# Mutating a minibinder against a TPRKB-like subunit

The binder covers a mostly helical surface of the EKC/KEOPS complex subunit TPRKB-like protein from Cynipoidea. Nonpolar side chains fill much of this surface, with acidic residues around it. The binder, 69 residues long, lays two helices across it.

Target sequence: MATTGATTTTIPLDPESKKSITLALFNNVKNTEQVRQCLISGKIQCCLLKPSLIIDPFQIVVAANKAVCSEIFGELVTKTVFMEILYNLSMTKSISKALKLFGSENNDTSILAVFIHENKENEKETIMKNFTNIIQGEEISINKIGIEFSNVEEIKKIYKITETELQVSSMVDLIATRISVRDFASF

Starting binder: DDDDEDFRRALRLMVRVIEFLIDLGLPGRARRFLDSIDKAFRQMDFPPEQREEWEELFDRLYREIDAAE

The two are predicted to dock like this:
Amino acid sequence: MATTGATTTTIPLDPESKKSITLALFNNVKNTEQVRQCLISGKIQCCLLKPSLIIDPFQIVVAANKAVCSEIFGELVTKTVFMEILYNLSMTKSISKALKLFGSENNDTSILAVFIHENKENEKETIMKNFTNIIQGEEISINKIGIEFSNVEEIKKIYKITETELQVSSMVDLIATRISVRDFASF
Amino acid sequence: DDDDEDFRRALRLMVRVIEFLIDLGLPGRARRFLDSIDKAFRQMDFPPEQREEWEELFDRLYREIDAAE
């Protein structure tokens, strides 16, 4: 029996933020344009990502933790923590290019949704219930992203990952490092 | 200045990620991440005081990971 209880991942972020991140992967999405309109209008608050550009949930966790810390310090480059996640995932200092590269597009049939919420009981459940009432697609295990959805060659191009580096480090660790140091280092 | 501020911000954020991974019971993940950062930092040019600072910090973080494994 198929269930709406496909595995989501919820992890606390930096303790000072008092926030958690929830990641949910959807396949066979039929109404991405409508979901994007809900995001643009402010009816939902999340980050909608292309799963093809994500190698592992840790990639997002690092970008999101950086975003909530920047929010605490009053150092956001963008207007919201959700836009900041997209910005942090990119290797460009152009906000519009970052949003276009990583953000879901109207015709996409797979979506990775990212929620930042308080560490309160039932807040995750409420957010997910509201989102699943809007999205017309199948929620699937987040663990499938690196197996079935990632476009490894495109990810290597975006982050300029070399084969020499891959001999000594995993792709996700190389990407997480680039996200962490992008503001003061060039790759 | 702006370069020193960016360096300190990056170190602060990196420490928070490593320490929260340890708190989640994932010291192996923390070690792999710190290994990757350490390799990257060793390829960069730093003023001597910044190099000493991050080398001491990374030594401390490795000890924290060791204690948690």

Every structure and every effect on binding here comes from computation, not experiment.

## Step 1: lysine 39 to arginine

Lysine 39 to arginine is predicted to bind better. On the binder's second helix, lysine donates a hydrogen bond to the backbone of target Val168. Arginine keeps that bond and also rests against the valine, so its broader tip may supply useful surface. The mutation is kept.

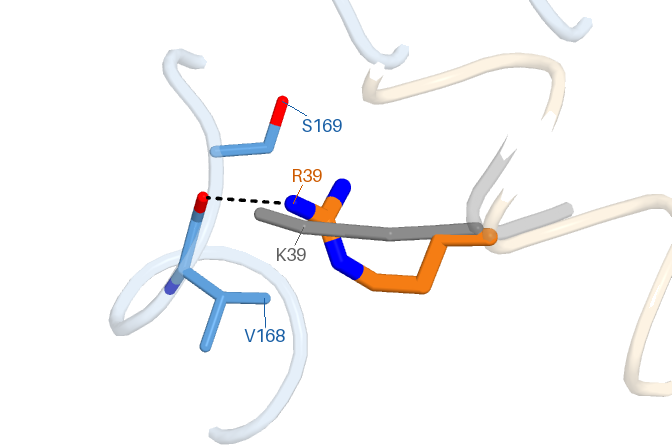
Lysine 39 to arginine beside Val168 and Ser169, with the old side chain gray, the new one orange and target residues blue. In every panel, a dashed line is a polar contact in that particular model; the description keeps to bonds found in a majority of the models.

## Step 2: valine 17 to histidine

With valine 17 to histidine, predicted binding is looser than for the best design so far. This first-helix position trades contact with target Asn65 for Val62 and a hydrogen bond to Ser180. Binder Ser36 and Arg39 lose hydrogen bonds, suggesting that the larger, polar ring unsettles the second helix. Valine stays.

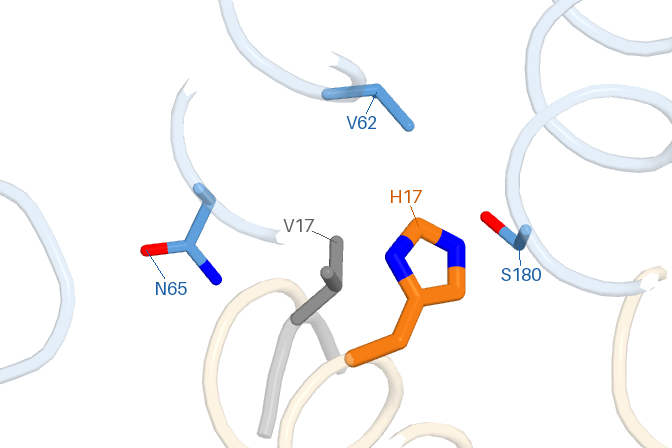
Valine 17 to histidine near target Val62, Asn65 and Ser180.

## Step 3: serine 36 to glutamine

Serine 36 to glutamine is expected to weaken binding sharply. The second-helix serine hydrogen-bonds to target Thr177 and the backbone of Asp173. Glutamine gives up both bonds and reaches to target Ser169, while binder Arg39 leaves Val168. The site probably suits a short side chain, and serine remains.

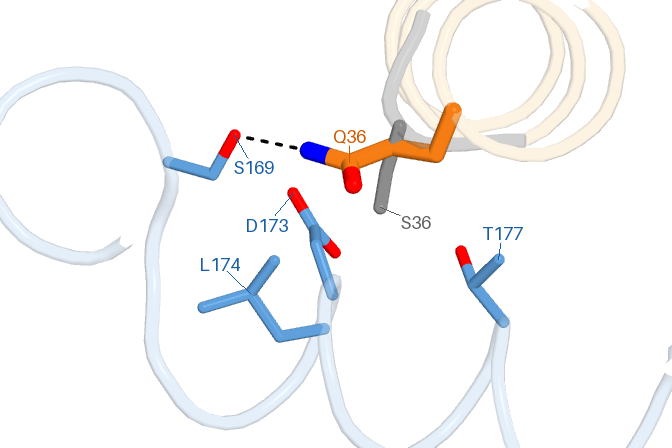
Serine 36 to glutamine among target Ser169, Asp173, Leu174 and Thr177.

## Step 4: arginine 29 to isoleucine

For arginine 29 to isoleucine, the computed call is no real difference. Both residues lie against target Phe58 from the second helix, but isoleucine cannot form arginine's salt bridge to Asp173. That bridge seems dispensable, or is offset as binder Arg32 moves against Asp173. The mutation is not adopted.

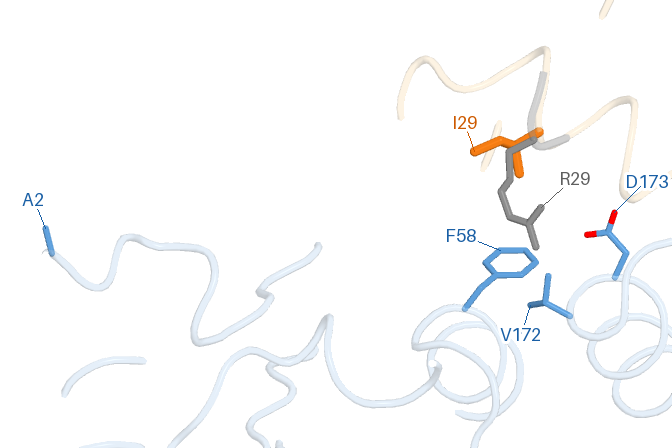
Arginine 29 to isoleucine near target Phe58, Val172 and Asp173.

## Step 5: isoleucine 37 to arginine

Isoleucine 37 to arginine gives a much looser binder in the model. Isoleucine sits against target Thr177, whereas arginine hydrogen-bonds to the backbone of Phe187. The whole binder shifts, and its Arg9 loses a salt bridge to target Glu75. A long, charged side chain apparently does not fit this snug spot, so isoleucine stays.

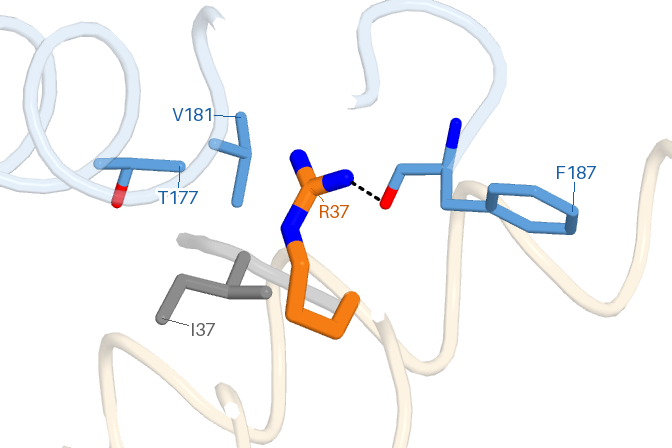
Isoleucine 37 to arginine near target Thr177, Val181 and Phe187.

## Step 6: alanine 40 to phenylalanine

Alanine 40 to phenylalanine is expected to improve binding. The second-helix alanine only grazes target Thr177. The ring spreads across Thr177, Val181, Ala185 and Phe187, plausibly burying a largely nonpolar patch that alanine leaves open. Phe40 joins Arg39 in the best design so far.

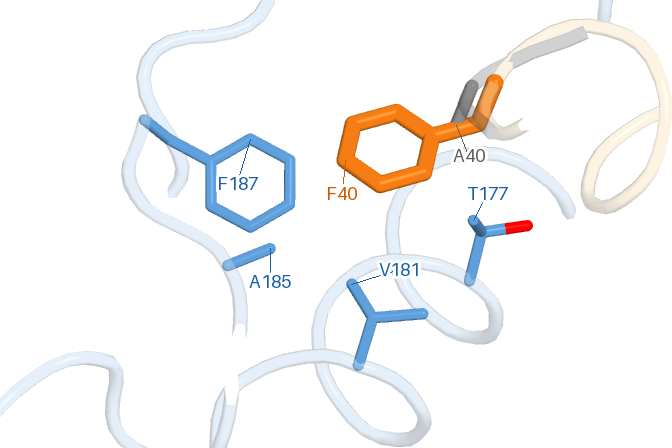
Alanine 40 to phenylalanine among target Thr177, Val181, Ala185 and Phe187.

## Step 7: serine 36 to glutamine, with Phe40 present

Serine 36 to glutamine is predicted to be far worse on this background. Glutamine preserves a hydrogen bond to target Thr177 but loses serine's contacts with Asp173, including the backbone bond. Bonding to Thr177 alone seems insufficient, and serine is retained.

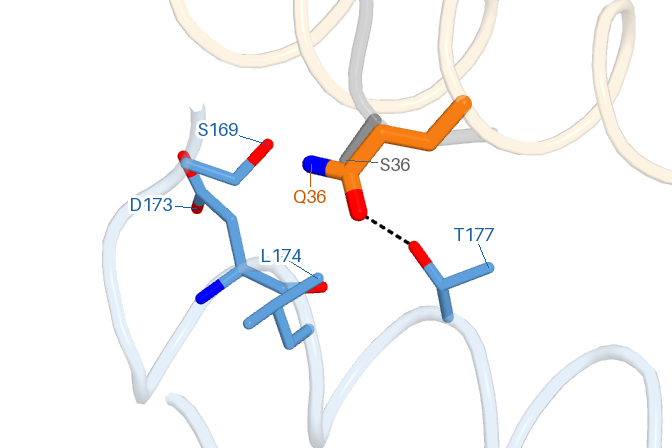
Serine 36 to glutamine near target Ser169, Asp173, Leu174 and Thr177.

## Step 8: arginine 29 to leucine

Arginine 29 to leucine is modelled as on par with the best design so far. Like isoleucine, leucine keeps target Phe58 covered and drops the Asp173 salt bridge, with binder Arg32 again moving in. Nonpolar contact appears to be enough here, though arginine stays.

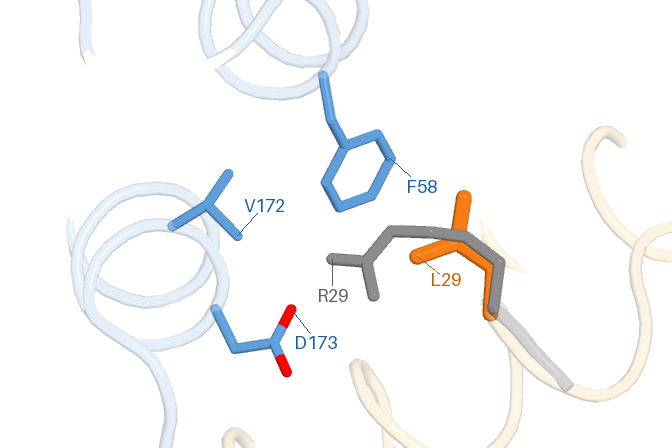
Arginine 29 to leucine near target Phe58, Val172 and Asp173.

## Step 9: phenylalanine 33 to methionine

Phenylalanine 33 to methionine is expected to weaken binding. Either residue meets target Phe58 and Ala176, but with methionine, binder Ser36 loses its hold on Asp173. A rigid aromatic ring may seat the second helix better than a flexible chain does. The mutation is dropped.

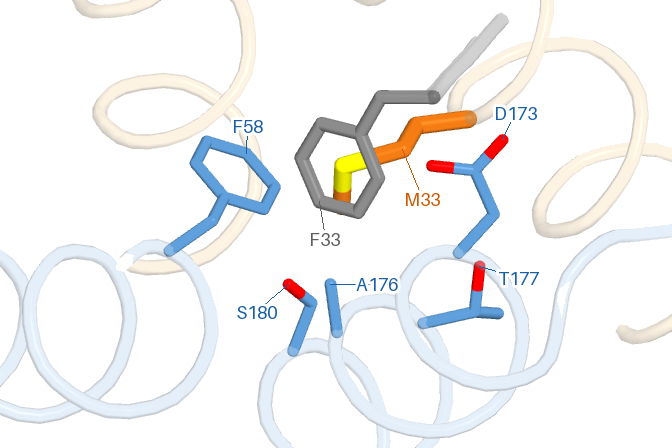
Phenylalanine 33 to methionine near target Phe58, Ala176 and Ser180.

## Step 10: aspartate 6 to lysine

For aspartate 6 to lysine, the prediction is little change. Early in the first helix, aspartate lies against target Asp183 and Phe184, which lysine merely brushes. A positive charge might suit Asp183, but no salt bridge forms. Aspartate remains.

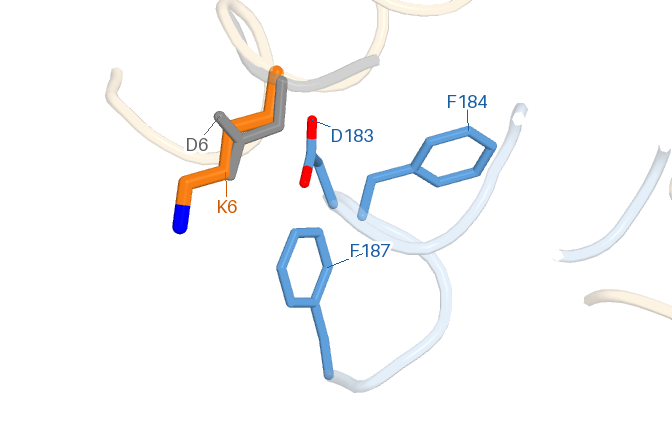
Aspartate 6 to lysine near target Asp183, Phe184 and Phe187.

## Step 11: phenylalanine 40 to methionine

Phenylalanine 40 to methionine loosens predicted binding relative to the best design so far. Methionine still reaches target Thr177 and Phe187 but lets go of Val181 and Ala185. As with alanine, incomplete coverage of the patch is the likely cost. Phenylalanine stays.

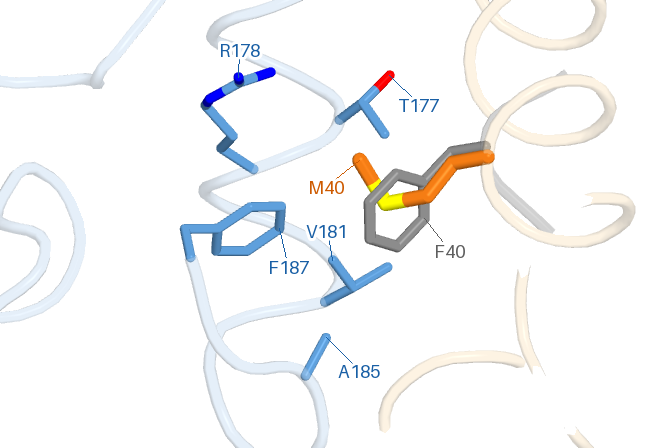
Phenylalanine 40 to methionine among target Thr177, Val181, Ala185 and Phe187.

## Step 12: phenylalanine 33 to tyrosine

Phenylalanine 33 to tyrosine is expected to strengthen binding. The ring still meets target Phe58 and Ala176, and its new hydroxyl hydrogen-bonds to Ser180. Adding a polar partner while keeping the aromatic fit probably explains the gain, even though binder Arg39 loses its bond to the Val168 backbone. Tyr33 is carried forward.

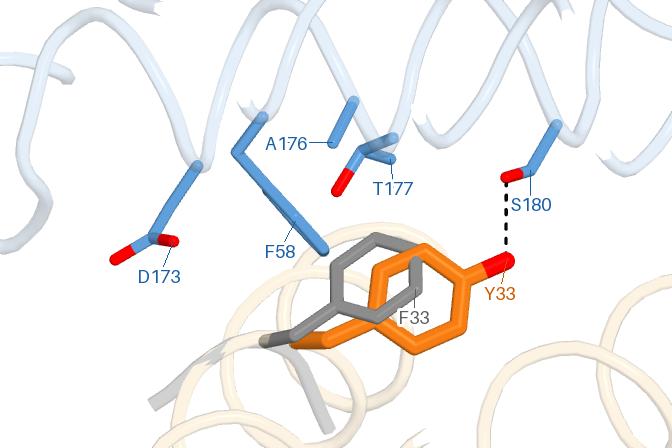
Phenylalanine 33 to tyrosine near target Phe58, Ala176 and Ser180.

## Step 13: serine 36 to glutamine, with Tyr33 present

Serine 36 to glutamine comes out far worse in the prediction. Glutamine touches target Asp173, Leu174 and Thr177 and bonds to Ser169, but forms neither of serine's hydrogen bonds. Every background tested loses the Asp173 backbone bond, which points to that bond, or the close approach it requires, as important. Serine stays.

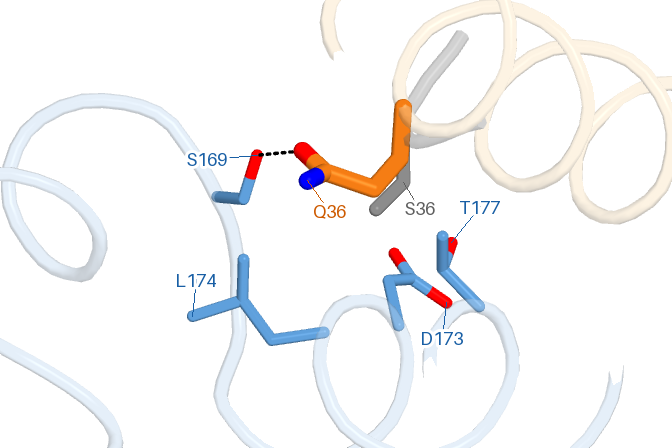
Serine 36 to glutamine beside target Ser169, Asp173, Leu174 and Thr177.

## Step 14: arginine 32 to leucine

Arginine 32 to leucine is computed to bind about as well as the best design so far. Both side chains only skim target Asp173 from the second helix. Binder Arg39 gains hydrogen bonds to target Val168 and Ser169 without evident benefit. The mutation is set aside.

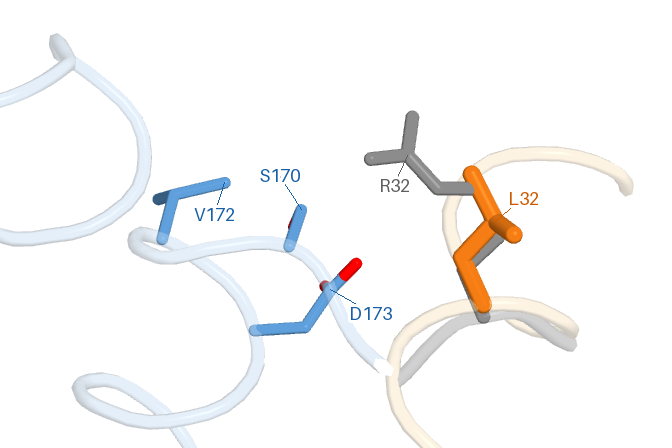
Arginine 32 to leucine near target Ser170, Val172 and Asp173.

## Step 15: aspartate 3 to arginine

Aspartate 3 to arginine is expected to leave binding about as it is. At the start of the first helix, aspartate has no lasting contact with the target, and arginine just grazes Phe184. The position is probably too peripheral to matter, and aspartate remains.

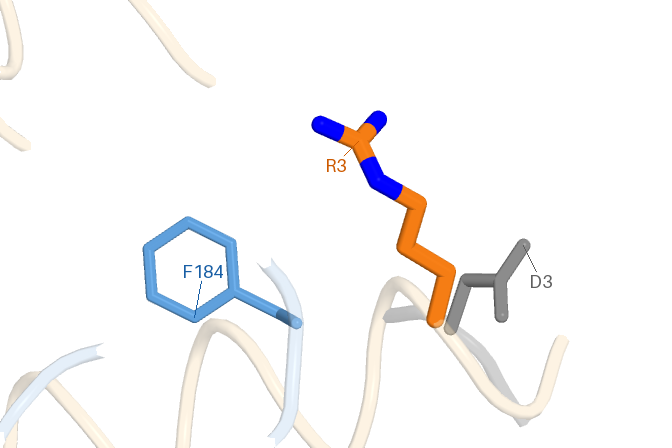
Aspartate 3 to arginine near target Phe184.

## Step 16: phenylalanine 20 to valine

Phenylalanine 20 to valine makes no clear predicted difference. The first-helix ring contacts target Leu13, Val61 and Asn65, while valine meets Leu13 and Asp14. Binder Val17 picks up target Phe58, which may compensate for the lost bulk. Phenylalanine is retained.

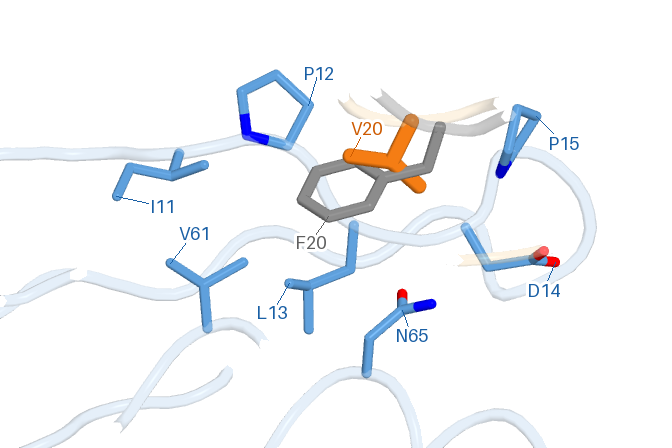
Phenylalanine 20 to valine near target Leu13, Asp14, Val61 and Asn65.

## Step 17: methionine 14 to isoleucine

With methionine 14 to isoleucine, modelled binding stays level with the best design so far. Each nonpolar side chain makes only glancing contact with target Ser180 from the first helix, so the exchange probably alters little. Methionine stays.

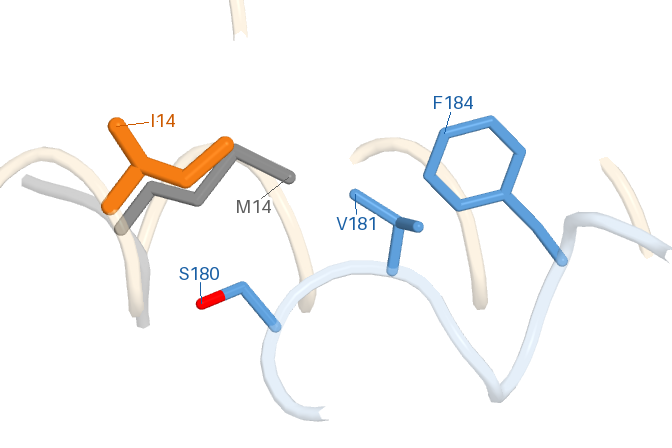
Methionine 14 to isoleucine near target Ser180, Val181 and Phe184.

## The final design and what the target favors

The best design overall comes from step 12 and carries Tyr33, Arg39 and Phe40. It is predicted to bind far better than the starting binder, with a confidently modelled interface.

Final binder: DDDDEDFRRALRLMVRVIEFLIDLGLPGRARRYLDSIDRFFRQMDFPPEQREEWEELFDRLYREIDAAE

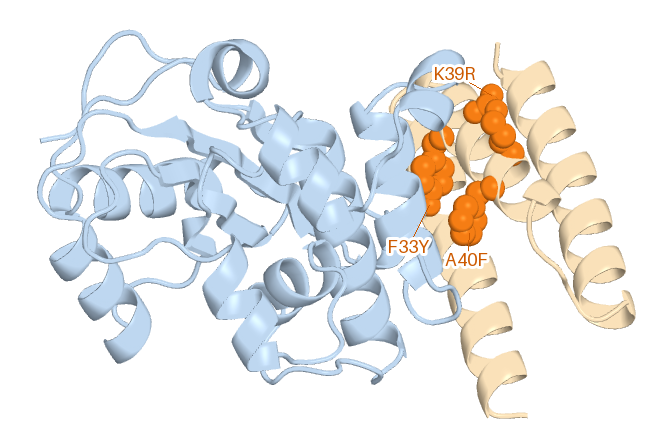
The final complex, with the target pale blue, the binder pale orange and side chains that differ from the start as orange spheres.

The predictions favor a closely fitted second helix. Binder position 33 does best with an aromatic ring against target Phe58 and a hydroxyl for Ser180. Position 36 favors a small serine bonded to Thr177 and the Asp173 backbone, and position 37 a nonpolar side chain against Thr177. Arginine suits position 39 beside Val168, and position 40 favors a broad ring over Val181, Ala185 and Phe187.

Other contacts persist from the start without being tested directly. Binder Arg9 and Arg12 pair with target Glu75, and Arg16 with Asp14 and Glu16. Binder Leu13 lies against target Cys69, while Ala10, Phe41 and Phe46 surround target Phe184.

Binder positions 3, 6, 14, 20, 29 and 32 tolerate the substitutions tried, without predicted gain. The predictions argue against histidine at 17, methionine at 33 or 40, and especially glutamine at 36 or arginine at 37. A new hydrogen bond appears to help when the surrounding fit survives, as it does with Tyr33.